# Nanobody variants against 5-hydroxyisourate hydrolase

The surface this nanobody covers on a hymenopteran 5-hydroxyisourate hydrolase consists of beta strands and neighboring loops, where hydrophobic side chains lie among charged ones. All complexes described here are computer models, and the outcomes are predicted from them rather than measured.

Target sequence: MTFLLLHMSTSVIKEKLSITTHVLDTSRGRPADGLFVCLYKFENNKWIFLKESTTDSNGRCQNLLQDIQENPGSGRFKIEFRVNDYFKRIATAFMYPMIDVMFDVQHPNEHYHIPLLLNPFGYTTYRGS

Starting nanobody: EVQLVESGGGLVQPGGSLRLSCAASGFLFRKNNMSWVRQAPGKGLEWIGRILVYGVTNYNPSLKSLVTISRDNSKNTLYLQMNSLRAEDTATYYCAKGDPSVYRGYDLSAMDYWGQGTTVTVSS

Residues are numbered sequentially along each chain, not by an antibody scheme. Each trial alters the incumbent, the best design so far.

## Trial 1: S101D/Y103K

Problem: In the binder's CDR3, S101 grazes target Y40, W47 and F49, while Y103 rests against target C38, F49 and R82. What happens when both become charged?

Solution: The variant is predicted to bind worse and has no reliable pose. Losing the aromatic packing or placing aspartate beside aromatic rings could be responsible, but the two changes cannot be separated.

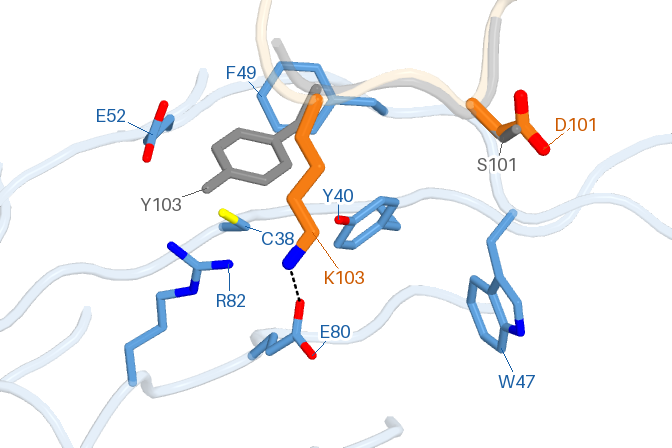
S101D/Y103K near target Y40, W47, F49 and R82, with old side chains gray, new ones orange and target residues blue. Dashes in these pictures mark polar contacts in a single prediction; some don't hold up in repeat predictions, and the text doesn't count them.

## Trial 2: G55H

Problem: The backbone of G55 in CDR2 hydrogen-bonds to target Q69. How does histidine fare here?

Solution: The change is computed to be unfavorable, and the new contacts are uncertain. Glycine may permit a backbone shape that histidine resists.

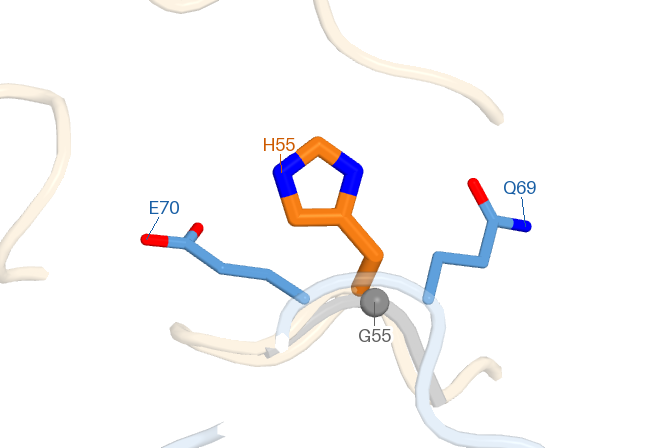
G55H beside target Q69 and E70.

## Trial 3: D99W

Problem: D99 in CDR3 forms a salt bridge with target K46. What comes of trading its charge for a broad aromatic surface?

Solution: Tryptophan is expected to reduce affinity sharply. No dependable pose emerges, but the salt bridge is no longer possible, and the added bulk may also hurt.

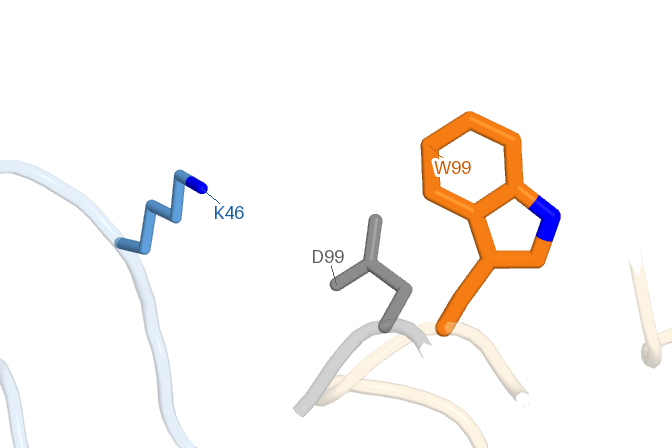
D99W with target K46.

## Trial 4: Y54R

Problem: Y54 in CDR2 hydrogen-bonds to target E43, nestles against L50, I68, E70 and P72, and makes backbone hydrogen bonds with Q69 and E70. How does arginine compare?

Solution: It is predicted to destabilize the complex greatly, leaving the binder's placement unclear. Although arginine could pair with nearby glutamates, it probably cannot reproduce the ring's fit.

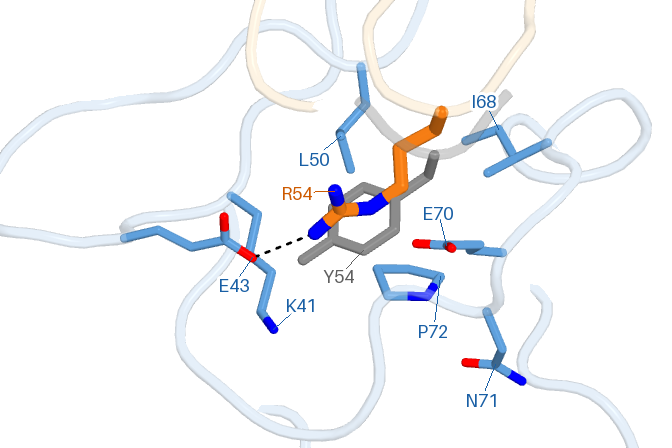
Y54R among target E43, L50, I68, E70 and P72.

## Trial 5: R30Y/Y54L

Problem: R30 in CDR1 makes a salt bridge with target E70, which binder Y54 also contacts. What do tyrosine at 30 and leucine at 54 do together?

Solution: This variant is predicted to bind far worse, with no trustworthy geometry. It gives up both a positive charge and the ring and hydroxyl at 54, and either loss may contribute.

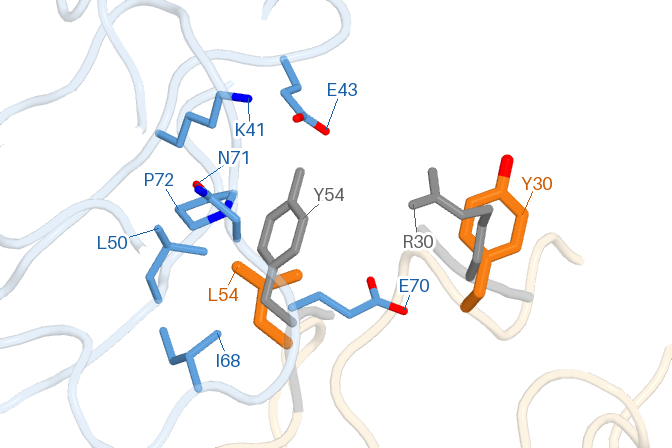
R30Y/Y54L near target E43, L50, I68, E70 and P72.

## Trial 6: G55A

Problem: Binder G55 reaches target Q69 through its backbone. What does adding just a methyl group do?

Solution: Alanine is expected to reduce affinity, and its contacts cannot be assigned. Taken with histidine, this suggests the loop needs glycine's flexibility or lacks room for a side chain.

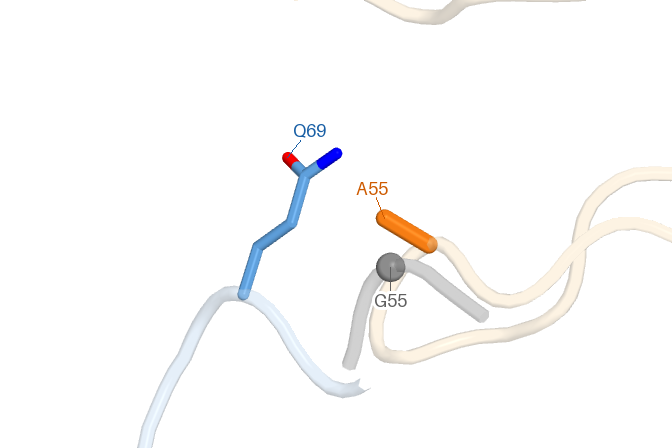
G55A next to target Q69.

## Trial 7: R30F

Problem: Binder R30 pairs with target E70. How does phenylalanine perform in its place?

Solution: The change is computed to be unfavorable. The pose is unresolved, but a neutral ring is probably a poorer partner for glutamate than arginine is.

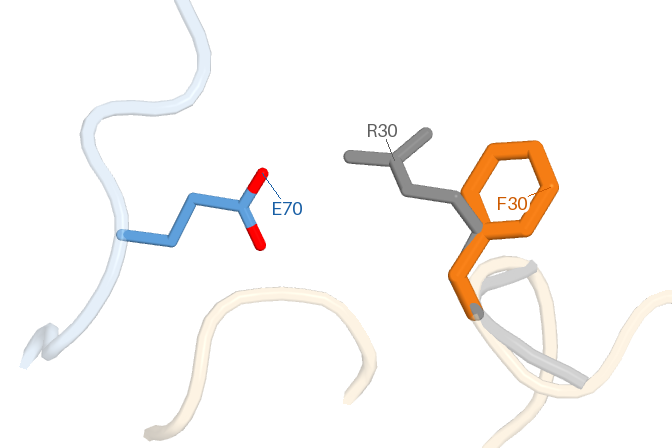
R30F with target E70.

## Trial 8: Y103R

Problem: Binder Y103 lies against target C38, F49 and R82. What follows when it becomes arginine?

Solution: The variant is predicted to bind better and becomes the incumbent. R103 still packs against target C38 and F49 and adds a salt bridge to E52, which apparently outweighs the like charge of target R82 nearby. Binder Y54 also gains packing against target E43. Lysine was tried here only alongside S101D, so its own effect remains unknown.

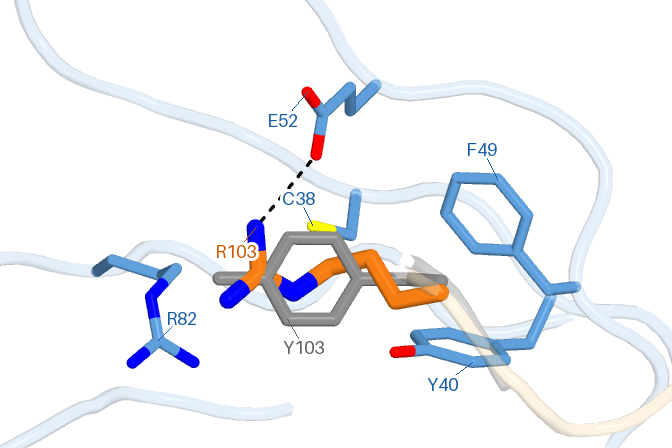
Y103R among target C38, F49, E52 and R82.

## Trial 9: R50L

Problem: In the incumbent, R50 of CDR2 only brushes target F49. How does leucine suit that neighbor?

Solution: It is predicted to destabilize the complex severely, and no clear pose results. So light a contact does not explain the loss; arginine may help support the binder's own loops.

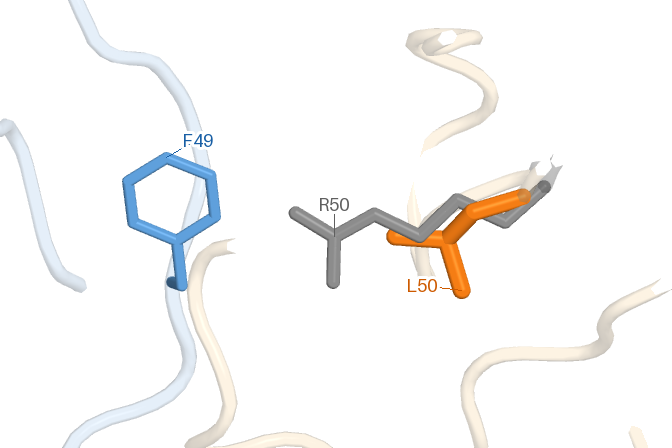
R50L beside target F49.

## Trial 10: N33Q/V102S

Problem: N33 in CDR1 has no lasting target contact, and V102 in CDR3 skims target F49. What happens when the first lengthens and the second turns small and polar?

Solution: The pair is expected to enhance affinity, and both changes are kept. Q33 and S102 each touch target F49 lightly, while binder R103 gains packing against target R82. The loops may settle differently, but neither change can be credited alone.

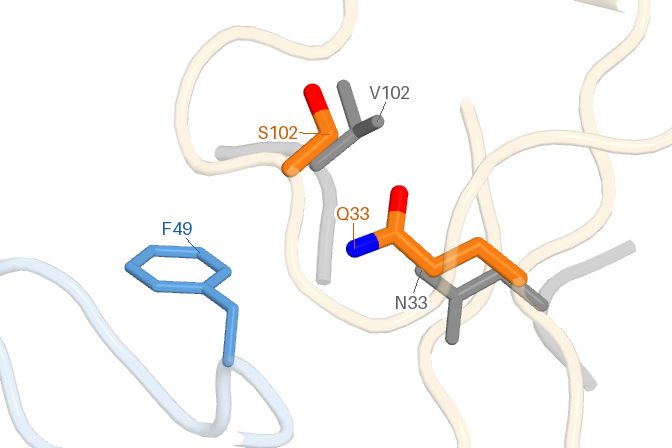
N33Q/V102S around target F49.

## Trial 11: V56G

Problem: V56 in CDR2 sits against target D67 and I68. What does removing its side chain do?

Solution: The change is computed to be favorable and joins the incumbent. G56 keeps only faint contact with those residues, and binder R103 loses its packing against target R82. The contacts do not account for the gain; perhaps glycine relieves strain in the loop.

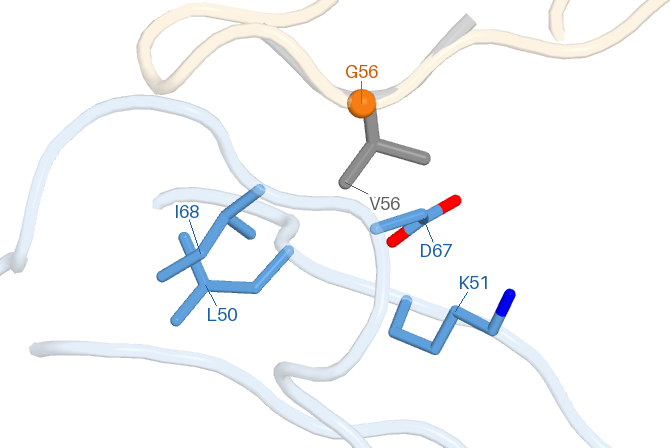
V56G near target D67 and I68.

## Trial 12: Q33W

Problem: Binder Q33 just reaches target F49. How does tryptophan fare beside that ring?

Solution: The variant is predicted to bind much worse. W33 finds no stable target contact, and binder R103 loses its packing against target C38, suggesting that the bulk disturbs CDR3.

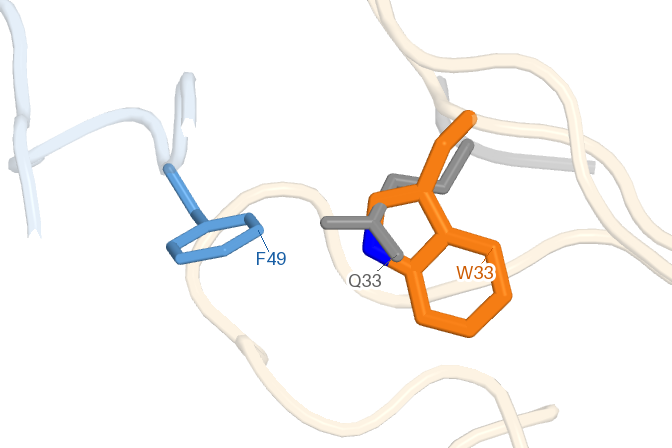
Q33W with target F49.

## Trial 13: G56H

Problem: Binder G56 makes glancing contact with target D67 and I68. What does histidine bring?

Solution: It is predicted to destabilize the complex, even though H56 packs against target K51 and D67. As with valine, the extra contact seems to be worth less than glycine's backbone freedom.

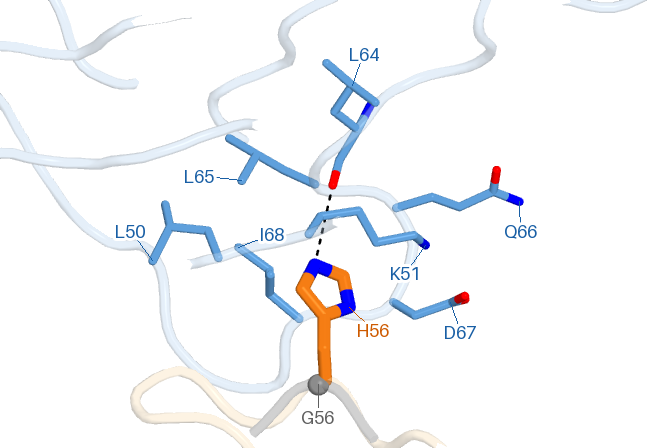
G56H near target K51, D67 and I68.

## Trial 14: R50E/S101R

Problem: Binder R50 now leans on target F49, and S101 grazes target Y40, W47, I48 and F49. What results from reversing one charge and adding another?

Solution: The combination is computed to be strongly unfavorable. E50 scarcely meets target F49, while R101 packs against it and forms a salt bridge with target E52. Binder T57 gains a backbone hydrogen bond to target D67. However, binder P100 loses its packing against target I48 and its backbone bond with F49, and R103 leaves target C38. These losses probably outweigh the gains, though either change could be the cause.

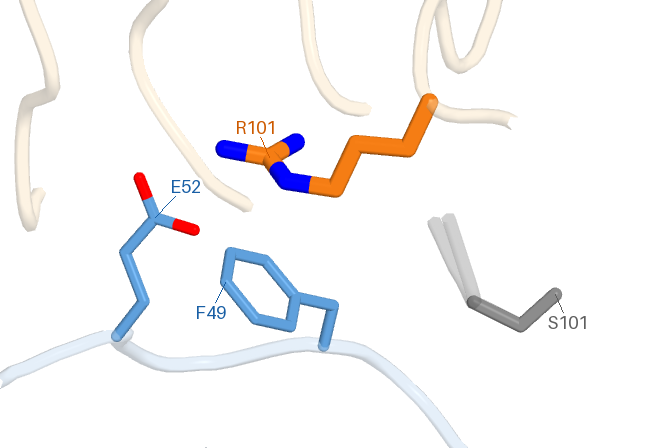
S101R near target F49 and E52, with the old binder overlaid on the new pose.

## Trial 15: S101K

Problem: Binder S101 lightly contacts target Y40, W47, I48 and F49. What does lysine do here on its own?

Solution: It is expected to reduce affinity greatly. K101 holds no consistent target contact, binder P100 again loses its grip on target I48 and F49, and R103 loses its salt bridge to target E52. A long, charged side chain likely displaces CDR3 from the strand.

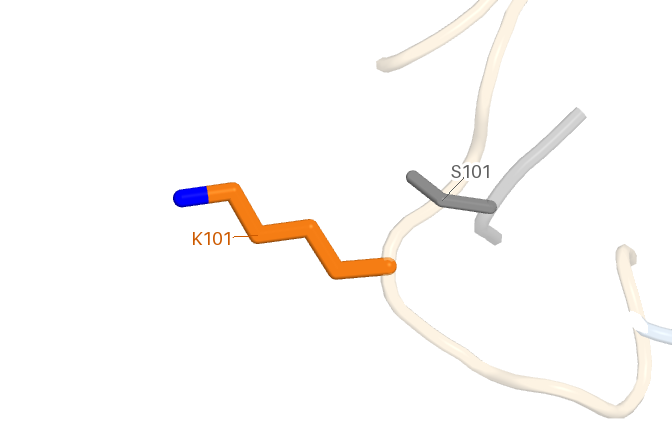
S101K, with the old binder superimposed on the new pose and no target residue near enough to draw.

## Trial 16: Q33F

Problem: Binder Q33 has only slight contact with target F49. How does phenylalanine, smaller than tryptophan, compare?

Solution: The variant is predicted to bind far worse, although F33 does pack against target F49. That contact leaves the result unexplained, but both aromatic trials suggest this position suits a slimmer, polar residue.

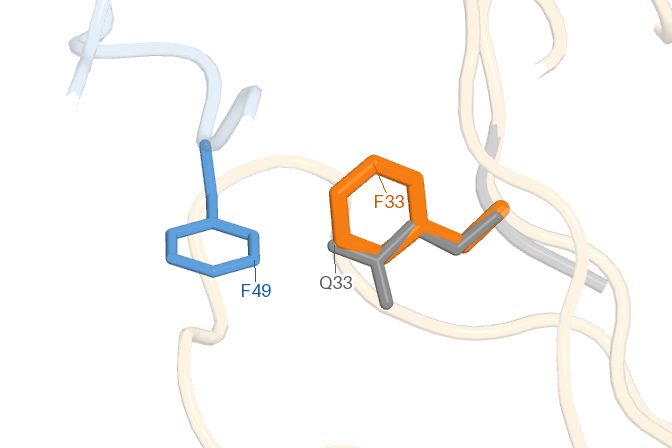
Q33F beside target F49.

## The resulting design

The best design is the incumbent from trial 11, carrying N33Q/V56G/V102S/Y103R. It is predicted to bind far better than the start, and its interface is modeled with confidence.

Final nanobody: EVQLVESGGGLVQPGGSLRLSCAASGFLFRKNQMSWVRQAPGKGLEWIGRILVYGGTNYNPSLKSLVTISRDNSKNTLYLQMNSLRAEDTATYYCAKGDPSSRRGYDLSAMDYWGQGTTVTVSS

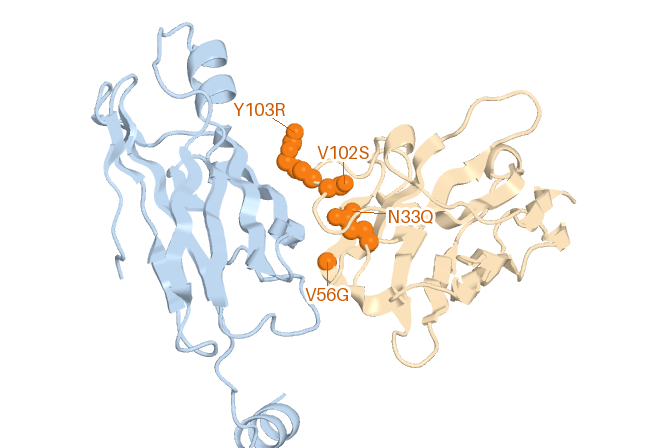
The whole final complex, with the target pale blue, the binder pale orange and side chains that differ from the start as orange spheres.

## What this target wants from a binder

The predictions favor two anchoring regions. In CDR2, Y54 combines ring packing with hydrogen bonds to target E43, Q69 and E70, while binder R50, L52 and V53 cover the hydrophobic stretch from target I48 to L50. In CDR3, P100 bonds to the backbone of target F49, and arginine at 103 both packs against that residue and reaches target E52.

Around these anchors, the models prefer arginine at binder position 30, opposite target E70, and aspartate at 99, which pairs with target K46 in the starting design. They also favor glycine at binder positions 55 and 56, a small serine at 101, and Q33 together with S102.

The changes to avoid in the binder are aromatics at 33, long positive side chains at 101, and the tested replacements of R50, Y54 and D99. Added contact alone does not ensure better predicted binding, especially when it comes at the cost of CDR3's hold on the target strand.